Designing a minibinder for an NAD-binding protein

A phenylalanine on a loop is the landmark of this site on the target, an NAD-binding protein from Actinomycetes bacterium. Nearby runs a helix rich in glycine and alanine. Every structure and binding outcome described here is computed rather than measured.

The target sequence is MVHMGDLGSGLIAKLARNVVQYGSWLAAFEGQRIAEAAGIELSKLAAVIRASDAKIGGASTLMFRPTVAPMGPDDHEGLVGAMRAAAELAQKDLATALQTAAQLGLELPGALVTQKYCDSIFGVGEVL

The starting binder is SLYLKMMRHVLSFLEDVLEAAKNQPGNENVILMREYYNGLKRLYDIYAAEAGDPDDEDADVDIPDDDLDLIFKYIFKGADAAFRWMRSQ

Here is the predicted structure of the unmutated complex.
Amino acid sequence: MVHMGDLGSGLIAKLARNVVQYGSWLAAFEGQRIAEAAGIELSKLAAVIRASDAKIGGASTLMFRPTVAPMGPDDHEGLVGAMRAAAELAQKDLATALQTAAQLGLELPGALVTQKYCDSIFGVGEVL
Amino acid sequence: SLYLKMMRHVLSFLEDVLEAAKNQPGNENVILMREYYNGLKRLYDIYAAEAGDPDDEDADVDIPDDDLDLIFKYIFKGADAAFRWMRSQ
Repeated sequence: MVHMGDLGSGLIAKLARNVVQYGSWLAAFEGQRIAEAAGIELSKLAAVIRASDAKIGGASTLMFRPTVAPMGPDDHEGLVGAMRAAAELAQKDLATALQTAAQLGLELPGALVTQKYCDSIFGVGEVL
Repeated sequence: SLYLKMMRHVLSFLEDVLEAAKNQPGNENVILMREYYNGLKRLYDIYAAEAGDPDDEDADVDIPDDDLDLIFKYIFKGADAAFRWMRSQ
């Protein structure tokens, strides 16, 4: 007999995985748009991304906390500081990428949303 | 350099978790934390020496792409090992 809760939980987990998968493919698509517009062979970009994924991991690399809620006073100061620095780095890097994309005549809506929510992504934003 | 600031903060976090876990040196996650801590500390010491003032976010420190990948690996996998250990306590 299949427990209804197990079946429902399995479906939600699959949907969550799909959100990560398709969101990651949008990011890859936008990276490819920049590279192609700049005359970079897409097979070379793919090799760079695959090598980086092998070292760091993909999207799951940031999934080490037990919650997505913003960190607060009970969280270790060093972890909070590290995530604030990471968010600042990401925002700076994305600002540069968006400026370069604009010079190439490209709009990157996924990168723009990512830049806007960097603090929330790294757990140092406000409660949404 | 924001990279040096990020590394210093993670090192501080891992140092405190490793101190809390000092009675469990054979624990798999403690071994991983130590490994990633040591790797990150080595890279921090190299690039902090180049920077002069490691807390200056505007300091221009040239970190090769291969080392940037390792820095992110050690930071996030080190944090993951720390959380896995803490959850098991």

The 89-residue binder begins with Leu2, Tyr3, Met6, His9, Phe13 and Asp16 of its first helix lying along the target from His76 to Leu89. Its third helix meets target Lys55 and Ile56 and gathers Phe76, Ala79, Asp80 and Phe83 around the landmark, target Phe64. Each mutant is built from and compared with the working design, the best so far. Residues belong to the binder unless assigned to the target.

What happens with Met6Val, Phe13Leu, Phe72Val and Phe76Val? The mutant comes out far behind in the prediction, with no reliable placement on the target. All four side chains shrink, including Met6, which lay over target Ala82, Ala85, Ala86 and Leu89. Lost hydrophobic packing across both helices is a likely cause.

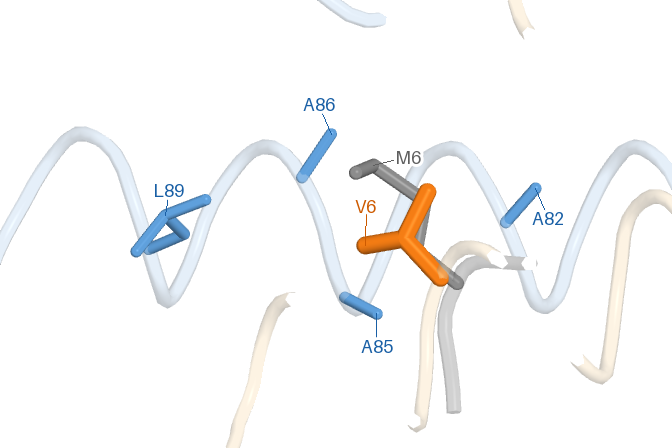
Met6Val is shown with the old side chain in gray, the new in orange, and target Ala82, Ala85, Ala86 and Leu89 in blue. In every panel, a dashed line is a polar contact in that particular model; the description keeps to bonds found in a majority of the models.

How do His9Tyr, Ala20Lys, Ile31Leu and Phe72His fare? The modelled interface improves, and all four enter the working design. Tyr9 covers target Gly78, Gly81 and Ala82 as histidine did, a flat patch with room for a ring. His72 keeps the contact with target Ile56, while positions 20 and 31 make no lasting contact. Lys77 gains target Ile56, and Phe76 trades target Phe64 for Phe122. No single mutation can be credited.

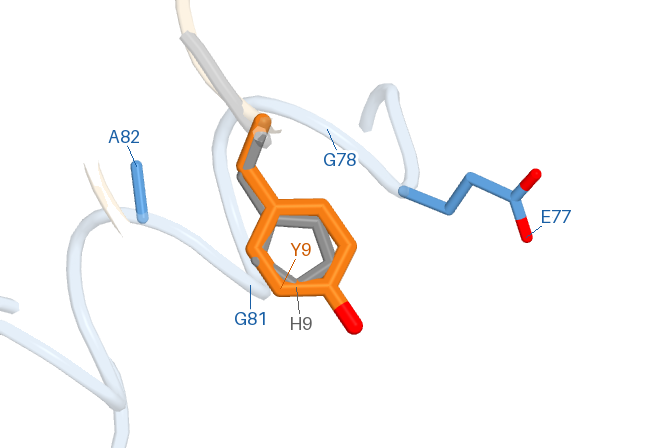
His9Tyr appears beside target Gly78, Gly81 and Ala82.

What do Glu57Ala and Lys73Val do? They are expected to hurt. Ala57 removes a negative charge near target Glu88, and Val73 touches target Ile56 as well as Lys55. Both look helpful, but Phe76 loses target Met83 and Lys77 loses target Ile56, which may outweigh them.

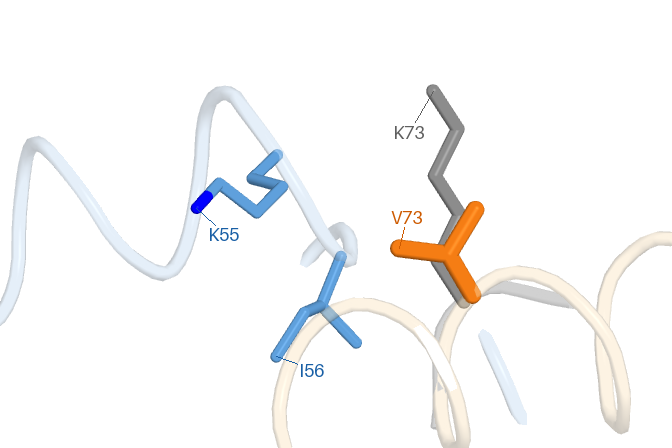
Lys73Val is drawn with target Lys55 and Ile56.

What follows from Tyr3Phe, His72Arg, Phe76Ser and Phe83Leu? The set is predicted to be severely damaging, leaving the binding position uncertain. Phe76 sat among target Thr61, Leu62, Met83 and Phe122, and Phe83 against the target's Phe64 loop. Small, polar serine seems especially ill suited to that mostly hydrophobic hollow, though the effects cannot be separated.

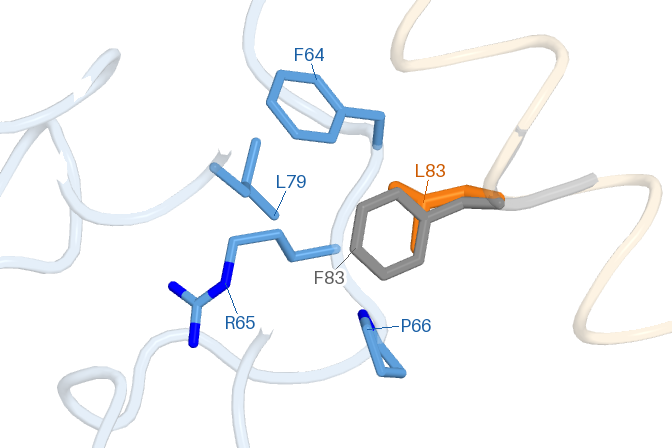
Phe83Leu is overlaid on the earlier pose beside target Phe64, Arg65, Pro66 and Leu79.

How about Lys73Phe with Phe83Met? This mutant underperforms in silico. The methionine keeps target Arg65 and Pro66 but misses target Phe64 and Leu79, which the ring reached. Phe73 gains target Ile56 while His72 and Lys77 lose it, so it may merely displace its neighbours.

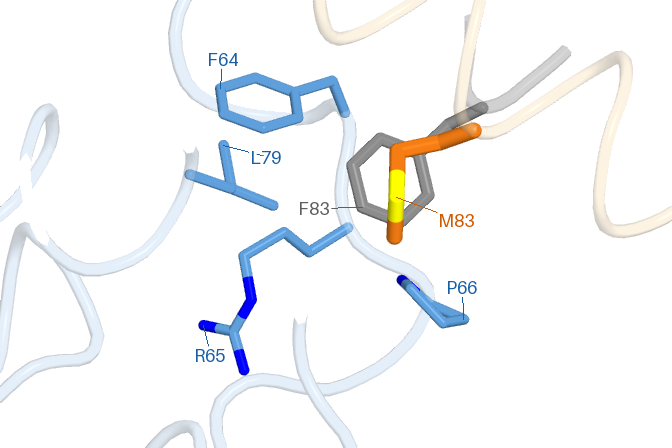
Phe83Met appears with target Phe64, Arg65, Pro66 and Leu79.

What is the effect of Phe13Arg and Asp69Thr? The modelled interface deteriorates sharply, and no dependable complex emerges. Phe13 rested on target His76 and Leu79, and Asp69 on target Lys55. Putting a charge beside the leucine and removing one beside the lysine could both be costly.

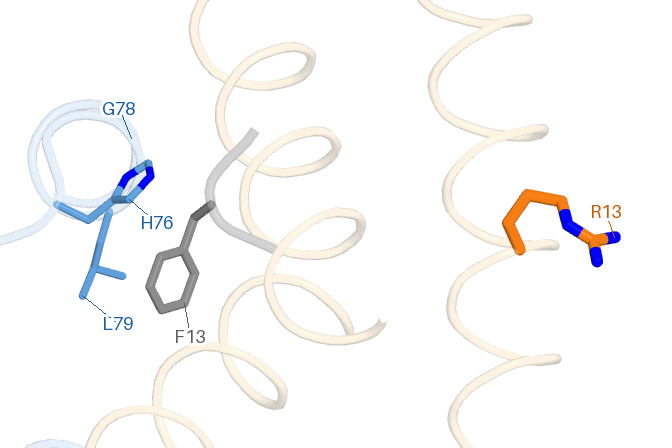
Phe13Arg is overlaid on the earlier pose near target His76, Gly78 and Leu79.

Where do Tyr9Thr, Phe13Gln, His72Tyr and Lys73Asp lead? The mutant falls far behind in the prediction and cannot be placed with confidence. It gives up the rings that covered the target from His76 to Ala82 and brings an acid to the position beside target Lys55. Lost aromatic packing is one plausible explanation.

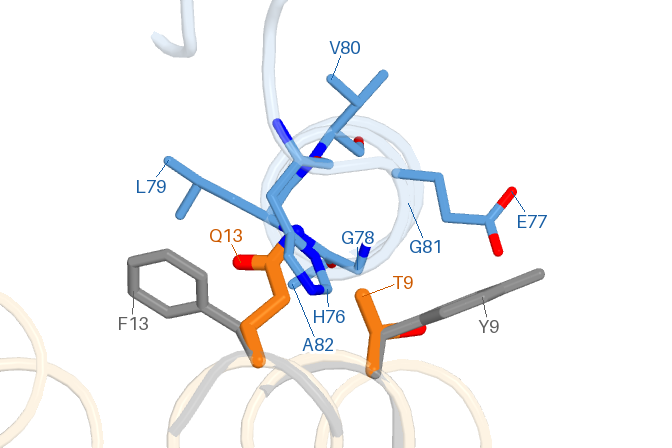
Phe13Gln and Tyr9Thr are overlaid on the earlier pose along target His76 to Ala82.

What comes of Tyr9Asn, His72Phe, Lys77Ser and Phe83Ile? They are predicted to be damaging. Asn9 and Phe72 keep their predecessors' partners, but Ser77 lets go of target Ile56, and Ile83 retains only target Phe64. New contacts, including Lys5 with target Ala85 and Arg87 with target Pro66, apparently do not compensate.

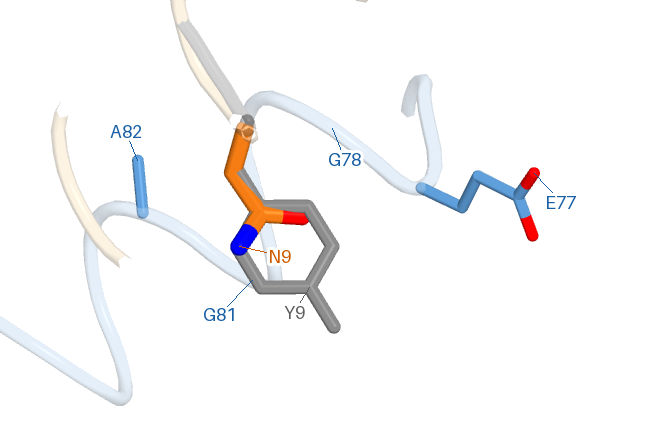
Tyr9Asn is drawn with target Gly78, Gly81 and Ala82.

How does the binder take Tyr3Trp and Phe13Tyr? It underperforms in silico. Trp3 still meets target Leu89, and Tyr13 adds target Gly78 to His76 and Leu79. Lys77 loses target Ile56, but with gains elsewhere, the contacts do not clearly explain the decline.

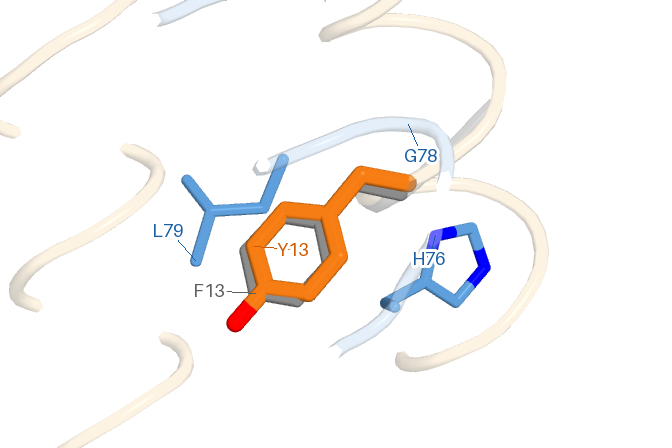
Phe13Tyr appears beside target His76, Gly78 and Leu79.

What about Val10Asn and Phe13Ile? The pair is expected to hurt badly, and the model settles on no clear arrangement. Val10 only grazed target Gly78 and Ala82. Asparagine may lack hydrogen-bond partners there, and branched isoleucine may not replace a flat ring against target His76 and Leu79.

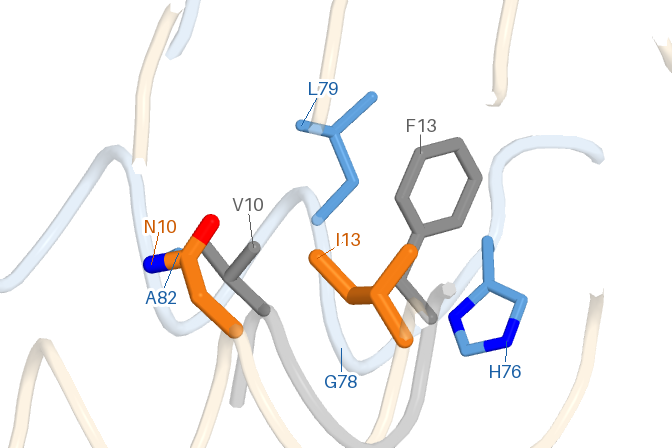
Phe13Ile and Val10Asn are shown with target His76, Gly78, Leu79 and Ala82.

What do Ser12Leu, Phe13Met, Ile75Phe and Asp80Trp bring? The modelled interface deteriorates greatly. Met13 keeps the ring's partners, Trp80 stays on target Phe64, Leu12 makes no stable contact, and Phe75 newly reaches target Ala82, Met83 and Ala86. However, Met6 loses target Ala82 and Tyr9 loses target Gly78, so the added bulk may crowd the first helix.

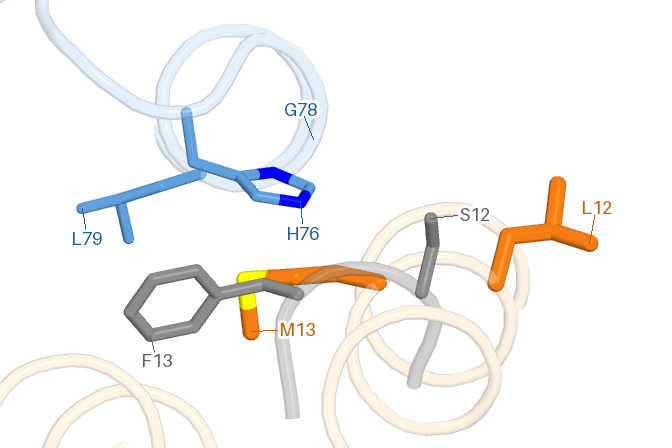
Phe13Met and Ser12Leu appear with target His76, Gly78 and Leu79.

What happens with Val10Phe and Phe13Trp? The mutant comes out ahead in the prediction and becomes the working design. Phe10 rests on target Ala82, which valine only brushed, and Trp13 spans target Gly78 as well as His76 and Leu79. Phe76 regains target Phe64, although Asp16 loses its hydrogen bond to target His76. The larger rings plausibly fill space left by the target's small residues.

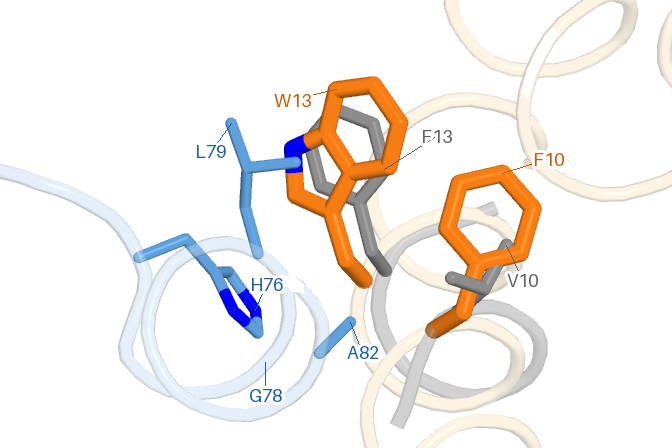
Phe13Trp and Val10Phe are drawn with target His76, Gly78, Leu79 and Ala82.

How do Tyr9Phe and Phe10Leu compare? They underperform heavily in silico, with no trustworthy binding position. Position 9, over target Gly78, Gly81 and Ala82, loses only a hydroxyl, while position 10 loses its ring on target Ala82. The earlier contacts do not account for so large a drop.

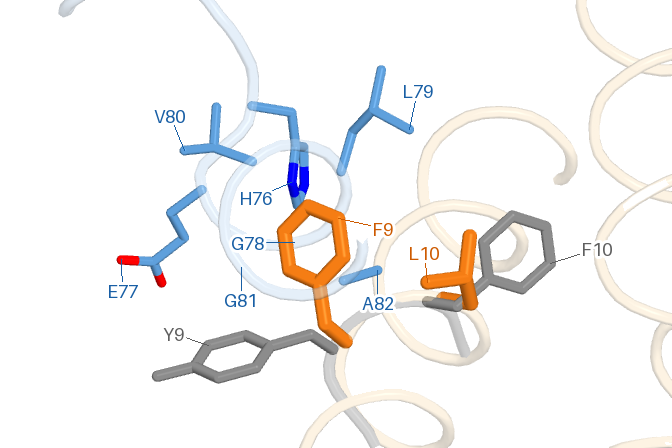
Tyr9Phe and Phe10Leu are overlaid on the earlier pose along target His76 to Ala82.

What follows from Trp13Leu and Asp16Gln? These are predicted to be highly damaging, and the binder's placement becomes uncertain. Both original residues touched target His76. Leucine probably covers that histidine and target Leu79 less well than a ring, though losing the acid may also matter.

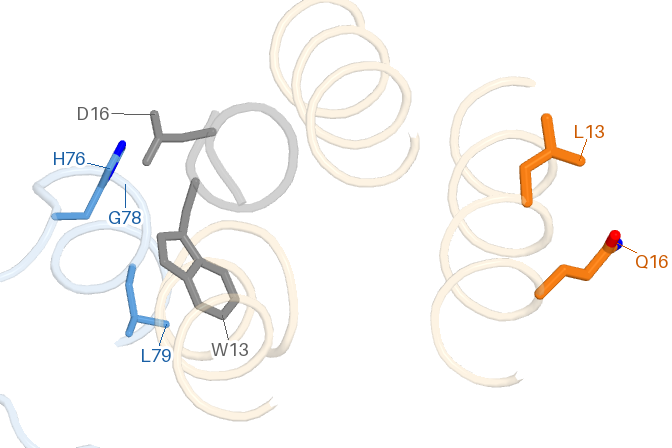
Trp13Leu and Asp16Gln are overlaid on the earlier pose near target His76, Gly78 and Leu79.

What is the effect of Tyr9His, Trp13Phe, Leu31Ile and Glu57Asp? They are predicted to be tolerated, without a gain, so the working design stands. His9 and Phe13 keep the same target partners, and Asp16 recovers its hydrogen bond to target His76, perhaps offsetting the smaller rings. Positions 31 and 57 have no lasting target contact.

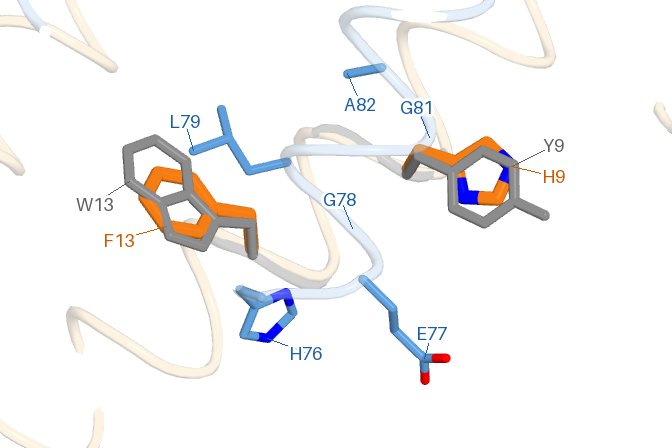
Tyr9His and Trp13Phe appear with target His76, Gly78, Leu79, Gly81 and Ala82.

How about Tyr9Asp with Trp13Phe? The mutant comes out about level in the prediction and is not adopted. Even aspartate keeps the contacts with target Gly78, Gly81 and Ala82, suggesting that position 9 needs no ring in this setting. Phe10 adds target Leu79, and the Asp16 hydrogen bond returns.

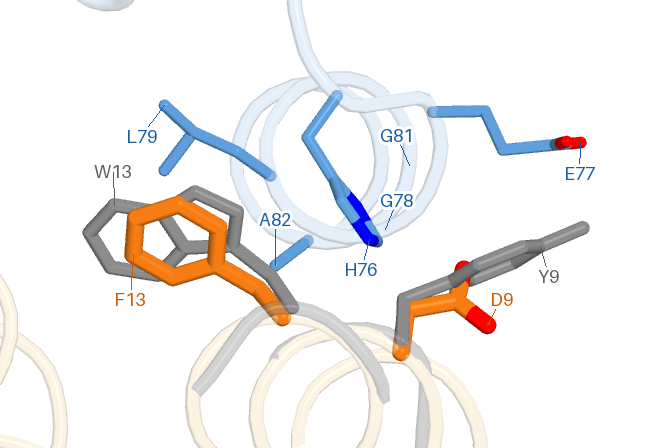
Tyr9Asp and Trp13Phe are shown with target His76, Gly78, Leu79, Gly81 and Ala82.

Where do Met6Thr, Phe10Trp, Trp13Phe and Phe76Met lead? They are expected to hurt greatly, and no convincing complex forms in the model. Since Phe13 is tolerated elsewhere, suspicion falls on the others. Threonine may be too short for the target's alanine patch, tryptophan too large against target Ala82, or methionine too flexible for the hollow that Phe76 filled.

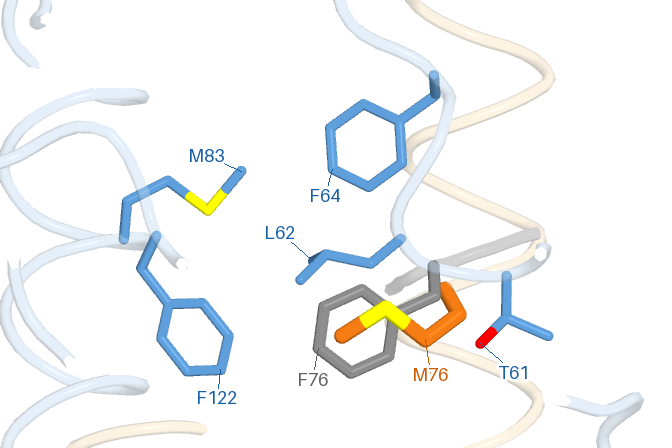
Phe76Met is drawn among target Thr61, Leu62, Phe64, Met83 and Phe122.

What do Trp13Phe and Phe83Ile do? Performance in silico is about unchanged, and neither is kept. Ile83 holds target Phe64 and Arg65 but gives up Pro66 and Leu79. Phe10 picks up target Leu79 and Asp16 again hydrogen-bonds to target His76, which may compensate.

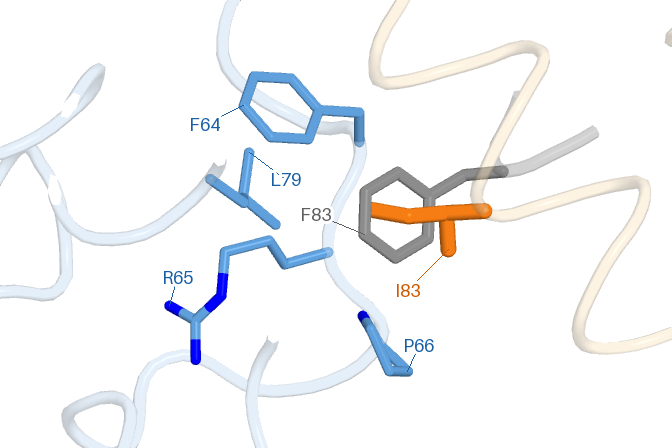
Phe83Ile appears beside target Phe64, Arg65, Pro66 and Leu79.

The best design overall carries His9Tyr, Val10Phe, Phe13Trp, Ala20Lys, Ile31Leu and Phe72His. It outperforms the starting binder in silico, and its interface is predicted with confidence.

Its sequence is SLYLKMMRYFLSWLEDVLEKAKNQPGNENVLLMREYYNGLKRLYDIYAAEAGDPDDEDADVDIPDDDLDLIHKYIFKGADAAFRWMRSQ

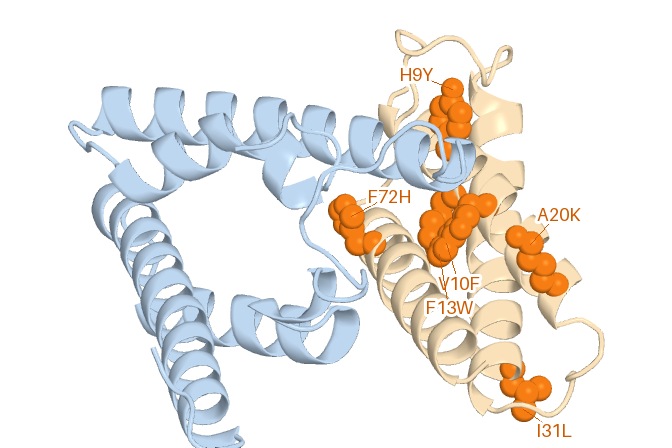
The whole complex shows the target in pale blue and the binder in pale orange, with side chains that differ from the start as orange spheres.

The predictions favor broad hydrophobic side chains over the target's glycine- and alanine-rich helix and neighbouring His76: methionine at binder position 6, phenylalanine at 10, and tryptophan or phenylalanine at 13. Position 9 can accommodate tyrosine, histidine or aspartate. On the third helix, they favor Phe76 in the hollow lined by target Leu62, Phe64, Met83 and Phe122, and Phe83 against the target's Phe64 loop, where isoleucine is tolerated in one combination.

Because the mutations come in groups, these preferences remain inferences. The predictions argue against a nonaromatic residue at 13, shortening Met6, replacing Phe10 or Phe76, and adding bulk that gains contacts at its neighbours' expense.